Mutating a minibinder against a HEAT repeat protein

The target is a HEAT repeat domain-containing protein from Gammaproteobacteria.

Target sequence: MNRNEALSFLRNHQPMPDDCDLTQELIDKYDEVRKFFIANPDKEVISLFLTSYGNGDGWGVYQLVEDVFYKCHFDDVVLEIKKILENPSIADSVRYWVTQVSAAFSDSKLKKGLEISLNSENEDIRDAAQLSLDMMDN

Starting binder: DLKKKVQKFNRKKKRILIDKVKNDPNYDEEDLEDFAEDAREEIKELFPDELAKLSDLDIERIFRGTYIDLLMMYKIVVLKFHQ

Predicted complex (target, then binder):
């Protein structure tokens, strides 16, 4: 796999399909792209991964995406999370997972976006926001 | 839907796990594996009828998702509080 193929895959899956529409081939390809960028860190993919989250947990793969972000500079990740969370019009799947990721990147710059998540009509998003805020304060 | 119920269960278990790992600097991967196995058994006890409707593969995906969710939270808490 080369960089252009990996970028093309991410751009064509914004977001990934719901878990009920996943195939083993599709999720394996997503995981291969994830591993490629762990080995080849690139700040361009931070936002692409953050907006790729579909409904569900990607058969366990979405939790592992954070390993990509751990290879990037902390401030670059925080900036992209901030931009996404402060946009009130993002899909619930994206808001849920980016709110979850925020627990790993505790920074006061994320508070405004997390307050939007805390006021979501979606209970799962509110729950995730409270967890991320609790991690930030401890 | 069972997936959403399990996700909610997993968030509750994550809150418990955070407390245990934060307050015990000797909490290790063996303790995490025990916690995750207990969570797996709790899912079987909470949702037996829903699980009975699924294939073995779908059941294993649910349990794998729970394990990975707990593992990633464990790593975050160790990184943050066990330095």
């Amino acid at each position: 796999m080369n960089r252009n193929e990996a970028l093309s895959f991410l751009r064509n899956h914004q977001p990934m399909p719901d878990d009920c529409d996943l195939t083993q081939e599709l999720i394996d390809k997503y995981d291969e792209v994830r591993k490629f960028f762990i080995a080849n860190p690139d700040k361009e993919v931070i936002s692409l991964f953050l907006t790729s989250y579909g409904n569900g947990d990607g058969w366990g793969v979405y939790q592992l995406v954070e390993d990509v972000f751990y290879k990037c500079h902390f401030d670059d990740v925080v900036l992209e999370i901030k931009k996404i969370l402060e946009n009130p019009s993002i899909a619930d799947s994206v808001r849920y997972w980016v709110t979850q990721v925020s627990a790993a990147f505790s920074d006061s710059k994320l508070k405004k976006g997390l307050e939007i998540s805390l006021n979501s009509e979606n209970e799962d998003i509110r729950d995730a926001a409270q967890l991320s805020l609790d991690m930030m304060d401890n | 839907d069972l997936k959403k119920k399990v996700q909610k269960f997993n968030r509750k278990k994550k809150r418990i796990l955070i407390d245990k790992v934060k307050n015990d600097p000797n909490y290790d991967e063996e303790d995490l594996e025990d916690f995750a196995e207990d969570a797996r058994e709790e899912i079987k006890e909470l949702f037996p009828d829903e699980l009975a409707k699924l294939s073995d593969l779908d059941i294993e995906r649910i349990f794998r998702g729970t394990y990975i969710d707990l593992l990633m939270m464990y790593k975050i808490v160790v990184l943050k509080f066990h330095q």

All structures and outcomes here are computed predictions about the interface, with no experiment behind them.

1. The first mutant makes K4Y and K8N in helix 1 of the starting binder, our initial parent. Lys4 grazes target Asp124, and Lys8 forms a salt bridge with target Glu123. The pair is predicted to be very harmful. The mutant cannot be placed reliably on the target, so lost charge attraction is only a possible explanation.

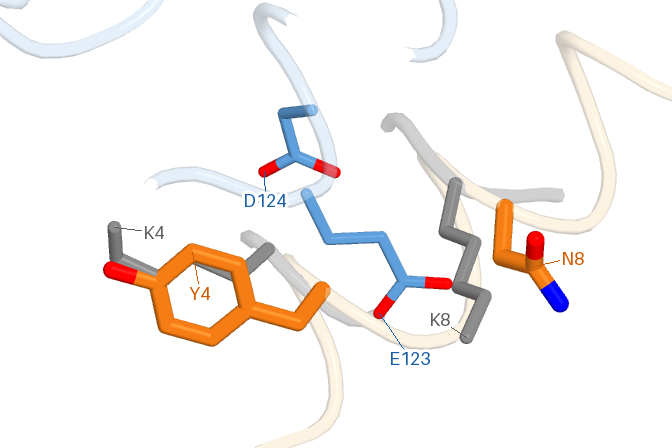
K8N and K4Y near target Glu123 and Asp124, with old side chains gray, new ones orange and target residues blue. Only one of the repeated predictions is pictured each time, with dashes for its possible hydrogen bonds; only those that persist from model to model count as bonds in the text.

2. Next come I18R in helix 1 and K75R in helix 4. Ile18 rests against target Leu131 and Met135, while Lys75 has no lasting partner. Predicted to be helpful, this mutant becomes the parent. Arg18 retains Met135, and Arg75 forms a salt bridge with target Asp67. Arginine's reach may suit that site, though neither mutation can be credited alone.

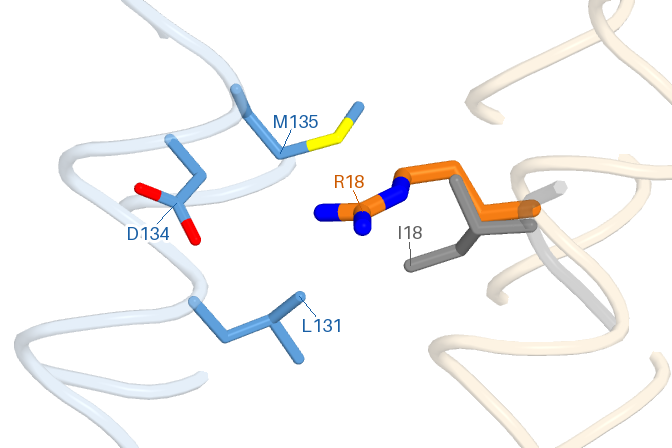
I18R beside target Leu131, Asp134 and Met135.

3. Q7W and R11H both alter helix 1. Gln7 skims target Gly56, Asp57, Tyr96 and Trp97; Arg11 hydrogen-bonds to Tyr96 and pairs with target Asp124 and Asp127. The prediction is that they are very harmful. Trp7 lies against Gly56 and Tyr96, but His11 makes neither salt bridge, and binder Lys4 and Arg15 lose theirs. Added bulk, lost charge or both could be responsible.

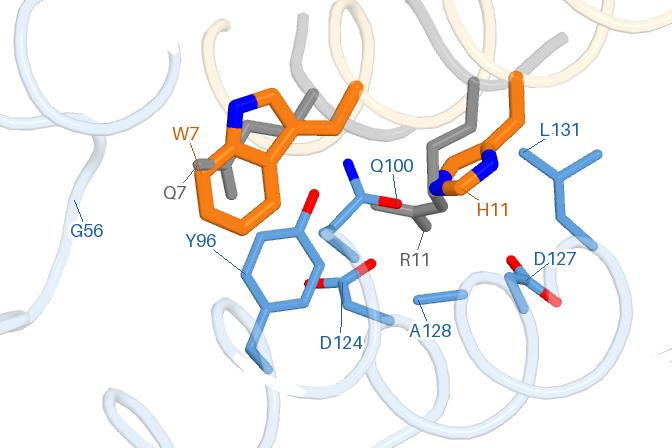
R11H and Q7W among target Gly56, Tyr96, Asp124 and Asp127.

4. R15K and K22R exchange basic residues along helix 1. Arg15 engages both the side chain and backbone of target Asp127 and touches target Leu131; Lys22 hydrogen-bonds to target Asn138. The exchange is predicted to be strongly harmful. Both replacements make only glancing contact. With charge unchanged, side-chain geometry probably matters.

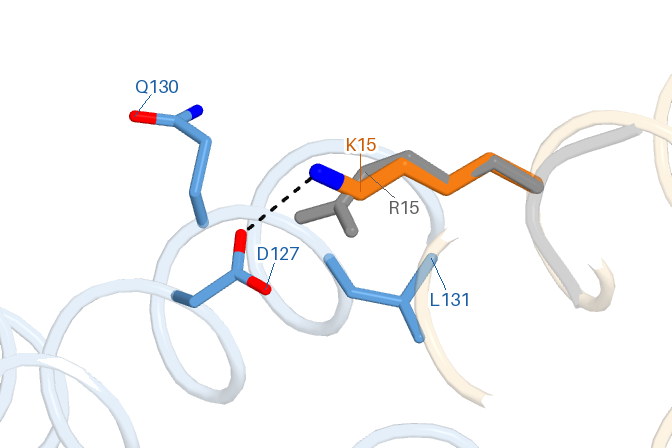
R15K near target Asp127, Gln130 and Leu131.

5. R11N alone replaces the arginine that contacts target Tyr96, Asp124, Asp127 and Ala128. It is predicted to be harmless, but is not carried forward. Asn11 hydrogen-bonds to target Tyr96 and Gln100, while binder Gln7 and Lys14 gain hydrogen bonds to Asp124 and Gln100, respectively. This polar network seems to compensate for the missing salt bridges.

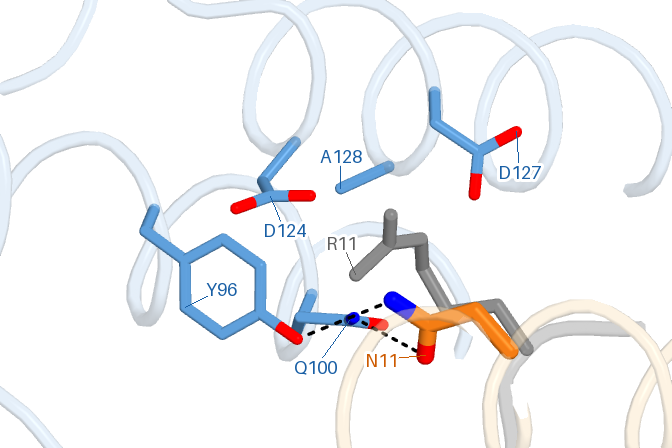
R11N among target Tyr96, Gln100, Asp124 and Asp127.

6. Q7R changes the glutamine lying loosely near target Tyr96, and M73Q changes a helix 4 methionine resting on target Leu131. Together they are predicted to be very harmful. Arg7 pairs with target Asp124, but binder Lys4 and Arg15 lose their salt bridges, and Gln73 hardly reaches Leu131. Competition for Asp124 and poorer nonpolar packing are both plausible causes.

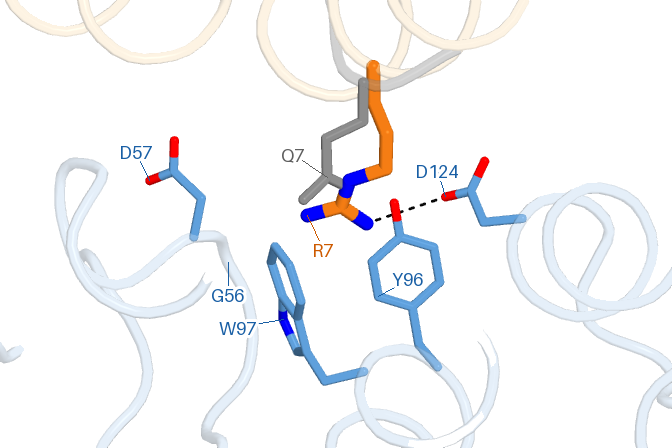
Q7R near target Gly56, Tyr96 and Asp124.

7. R64W and K80V both fall in helix 4. Arg64 brushes target Trp59 and Leu64, and Lys80 hydrogen-bonds to the backbone of target Met135. This combination is predicted to be harmful. Trp64 finds little to touch, and Val80 trades the hydrogen bond for packing. Removing two positive charges may be costly against this acidic target.

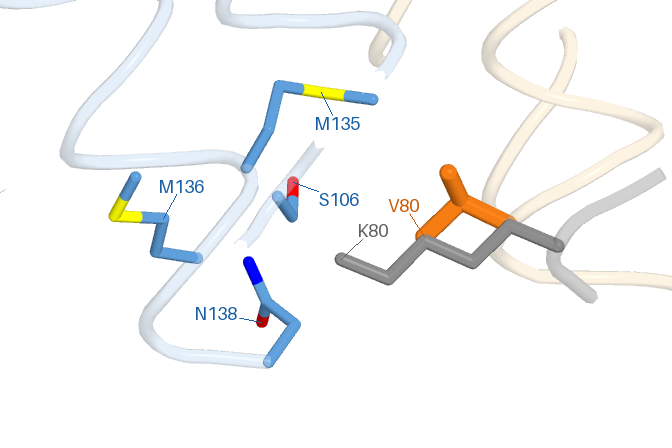
K80V beside target Ser106, Met135, Met136 and Asn138.

8. R64V changes only the arginine at the edge of target Trp59 and Leu64. It is predicted to be severely harmful. Val64 has no stable contact, binder Ile68 leaves target Gly60, and binder Met72 leaves target Gln63. Arg64's sparse contacts do not explain so large an effect; it may help position the helix.

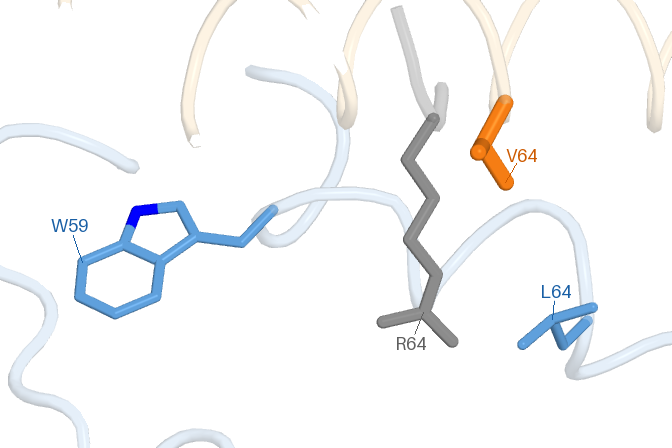
R64V near target Trp59 and Leu64.

9. K8N returns, now with K14R in the same helix. Lys8 pairs with target Glu123, and Lys14 lightly touches target Gln100 and Leu131. The mutations are predicted to be very harmful, and no dependable arrangement of the complex emerges. Both mutants containing K8N behave this way, which implicates the Glu123 salt bridge without isolating it.

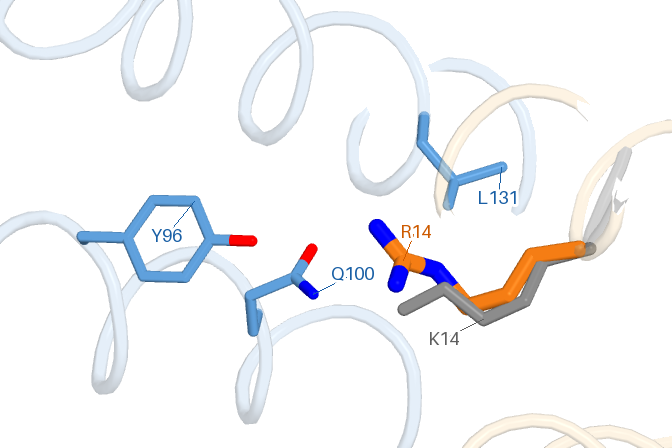
K14R, overlaid on the parent's pose, near target Tyr96, Gln100 and Leu131.

10. R18S shortens the helix 1 side chain that lies against target Met135. The change is predicted to be harmful. Ser18 scarcely reaches Met135, and binder Arg15 switches from target Asp127 to target Asp134. Position 18 apparently needs enough length to cover the methionine.

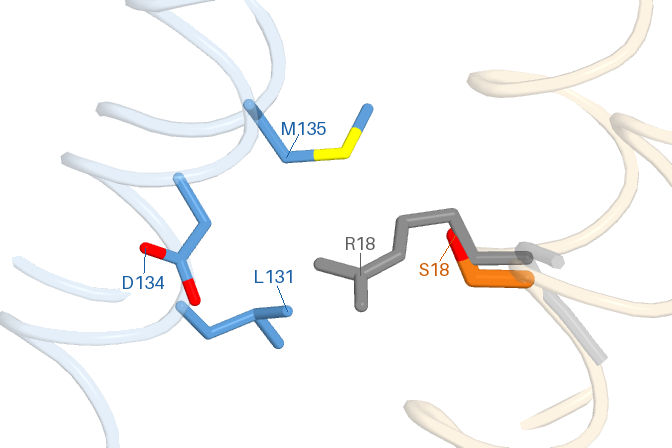
R18S beside target Leu131, Asp134 and Met135.

11. G65H adds a side chain where helix 4 passes target Asp57, Gly60 and Gln63 with minimal contact. It is predicted to be highly harmful. His65 hydrogen-bonds to Asp57 and touches Gln63, yet binder Ile68 loses Gly60 and binder Asp69 loses Gln63. The ring probably props the helix away from its seat.

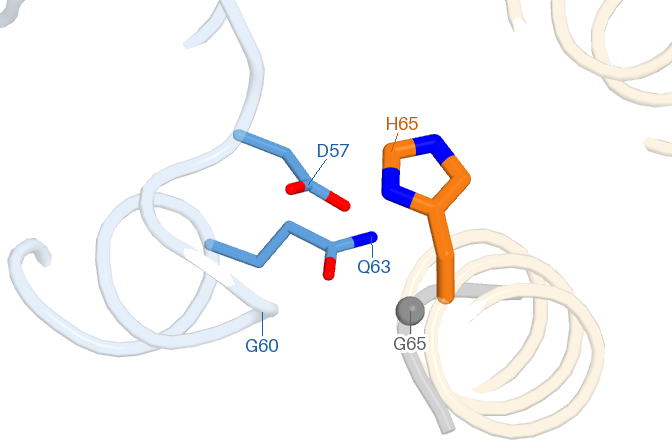
G65H among target Asp57, Gly60 and Gln63.

12. M72T and R75N shorten two helix 4 residues. Met72 lies across target Gln63 and Glu66, and Arg75 pairs with target Asp67. The predicted effect is very harmful. Thr72 makes only faint contacts and Asn75 none that persist, suggesting that these side chains cannot span the gap.

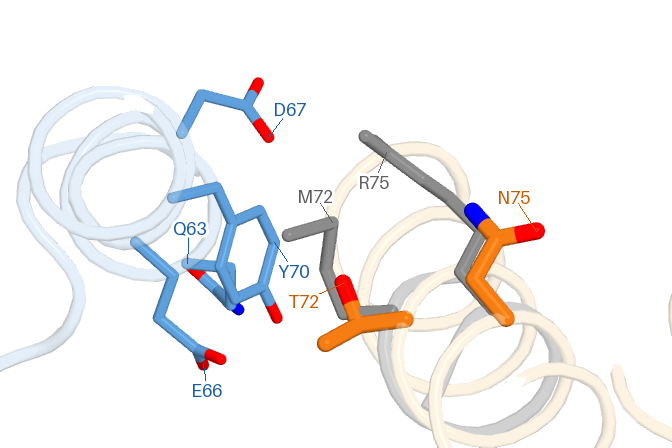
M72T and R75N facing target Gln63, Glu66, Asp67 and Tyr70.

13. K12Q alters a helix 1 lysine with no regular partner, and I76H alters a helix 4 isoleucine resting on target Ala104. The pair is predicted to be helpful and gives the new parent. His76 keeps Ala104 and adds hydrogen bonds to target Glu66 and Tyr70. Gln12 remains unengaged, so histidine's fit to this partly polar site is the likelier, though unproven, cause.

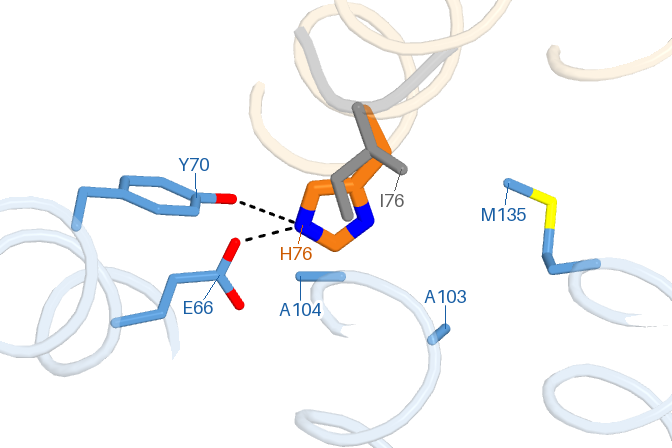
I76H among target Glu66, Tyr70 and Ala104.

14. H76F replaces the ring that hydrogen-bonds to target Glu66 and Tyr70 with a nonpolar one. This is predicted to be very harmful. Phe76 sits against target Ala104 and Met135 and makes neither bond. The site appears to reward histidine's polar nitrogens as well as its shape.

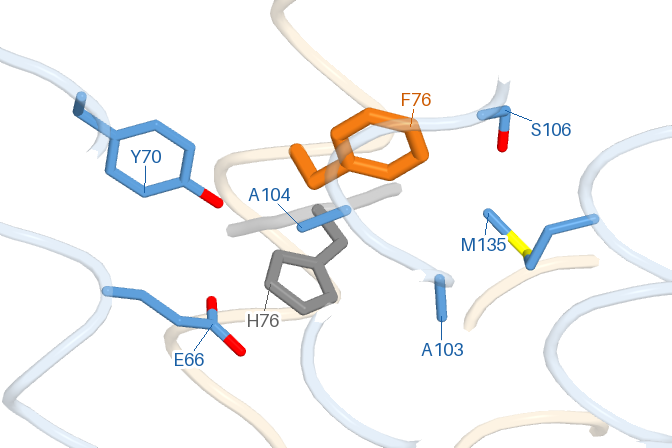
H76F among target Glu66, Tyr70, Ala104 and Met135.

15. Q7I is combined with M72N. Gln7 now touches target Tyr96 and hydrogen-bonds to the backbone of target Gly56; Met72 covers target Gln63 and Glu66. These mutations are predicted to be strongly harmful. Ile7 loses the hydrogen bond, and Asn72 exchanges its packing for a bond to the Gln63 backbone. Either loss could account for the result.

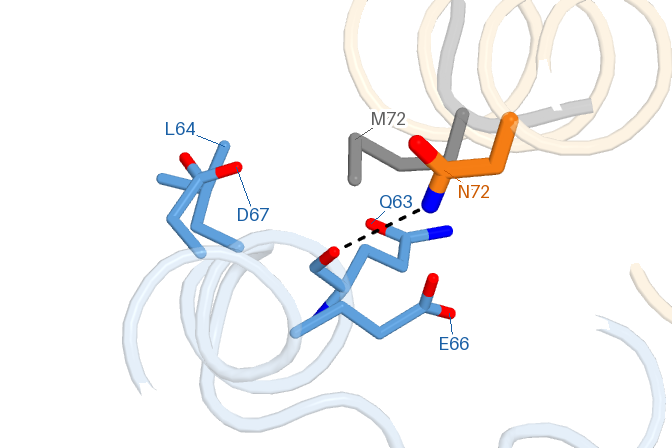
M72N near target Gln63, Leu64, Glu66 and Asp67.

16. I68L moves the branch point of a helix 4 side chain nestled against target Gly60, Gln63 and Leu64. The mutation is predicted to be helpful and joins the parent. Leu68 keeps the same partners, while binder Gly65, Met72 and His76 gain contacts with target Gln63, Trp97 and Ala103, respectively. Although a few other contacts go, leucine may let the helix settle more snugly.

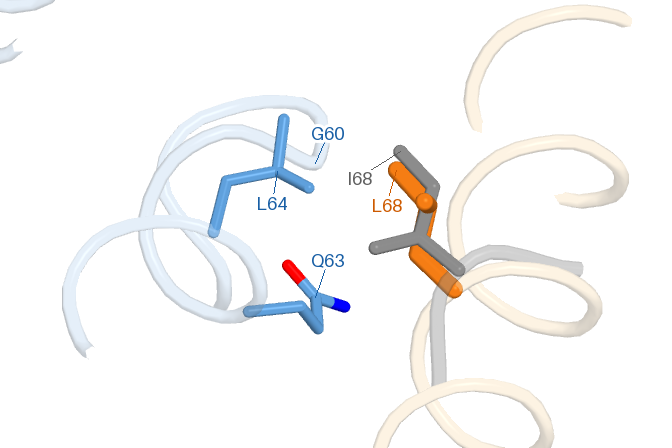
I68L against target Gly60, Gln63 and Leu64.

17. R75I and H76Y change neighbors in helix 4. Arg75 pairs with target Asp67, and His76 contacts target Glu66, Ala103 and Ala104. The two are predicted to be harmful. Tyr76 preserves histidine's contacts, including the Glu66 hydrogen bond, whereas Ile75 merely grazes target Tyr70. The lost salt bridge is thus the main suspect.

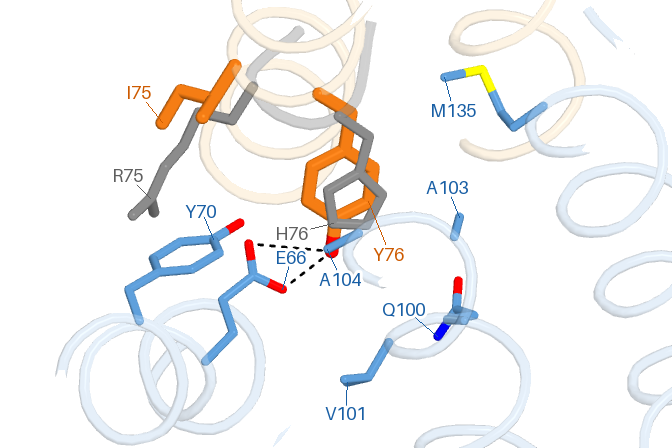
H76Y and R75I near target Glu66, Tyr70, Ala103 and Ala104.

18. K3D reverses a helix 1 charge paired with target Asp19, and M72F replaces the methionine touching target Gln63, Glu66 and Trp97. This pairing is predicted to be harmful. Asp3 has no partner, Phe72 misses Trp97, and binder Arg75 and His76 lose contacts. The rigid ring may disturb its neighbors, though repulsion of Asp3 could contribute.

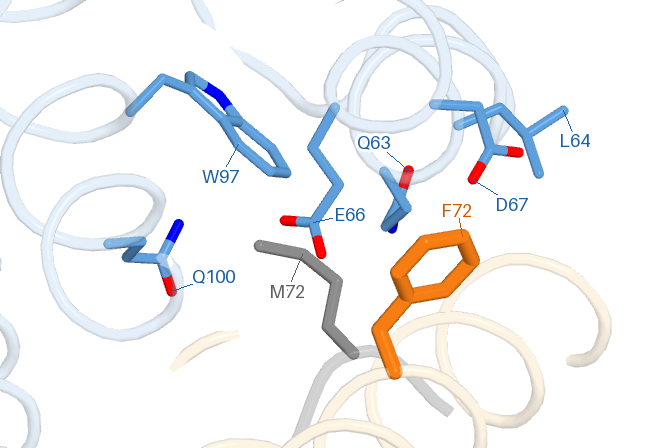
M72F among target Gln63, Leu64, Glu66 and Trp97.

19. K3N replaces the lysine paired with target Asp19, while R40A trims a helix 2 arginine with no consistent target contact. They are predicted to be harmless, and the parent stays. Neither new residue engages the target, so the Asp19 salt bridge looks dispensable.

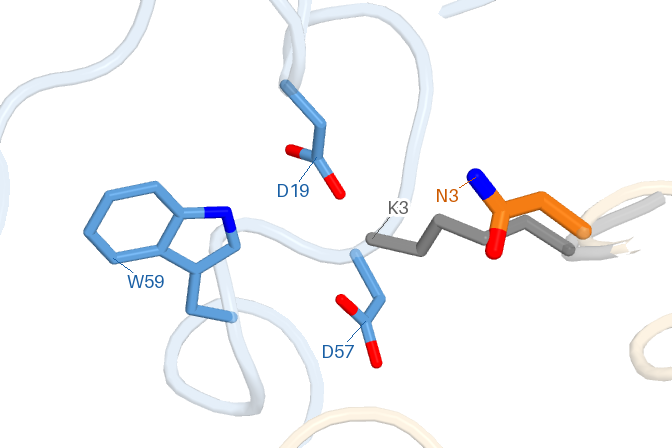
K3N near target Asp19, Asp57 and Trp59.

The best design is mutant 16, carrying K12Q, I18R, I68L, K75R and I76H. Its interface is modelled with confidence and is predicted to be far better than the starting one.

Final binder: DLKKKVQKFNRQKKRILRDKVKNDPNYDEEDLEDFAEDAREEIKELFPDELAKLSDLDIERIFRGTYLDLLMMYRHVVLKFHQ

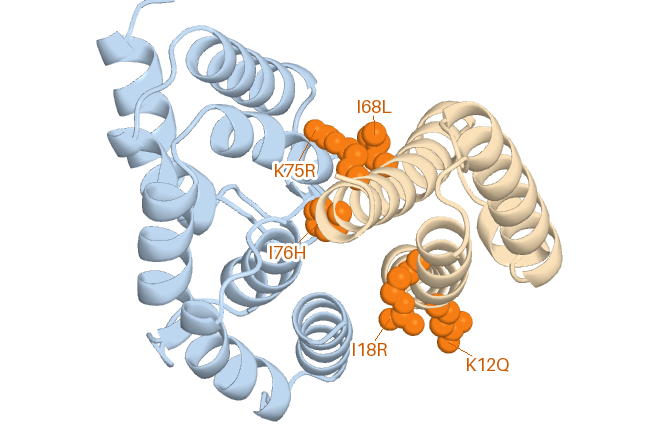
The final complex, with the target pale blue, the binder pale orange and side chains that differ from the start as orange spheres.

The predictions favor a binder that meets this target with two helices. On helix 1 they favor long, basic side chains: Lys4, Lys8, Arg15 and Arg18 pair with target Asp124, Glu123, Asp127 and Asp134, respectively, and the two arginines also cover target Leu131 and Met135. Binder positions 3 and 11 tolerate asparagine, so not every salt bridge appears essential.

On helix 4 they favor arginine at 64, glycine at 65, leucine at 68 against target Gly60, Gln63 and Leu64, and flexible methionine at 72. Arginine at 75 reaches target Asp67, and a hydrogen-bonding ring at 76 suits target Glu66.

Single mutations argue against a short side chain at binder position 18, valine at 64, bulk at 65 and a purely nonpolar ring at 76. Replacing binder Gln7, Lys8, Arg15, Met72 or Arg75 is also disfavored in the predictions, although that evidence comes only from paired mutations.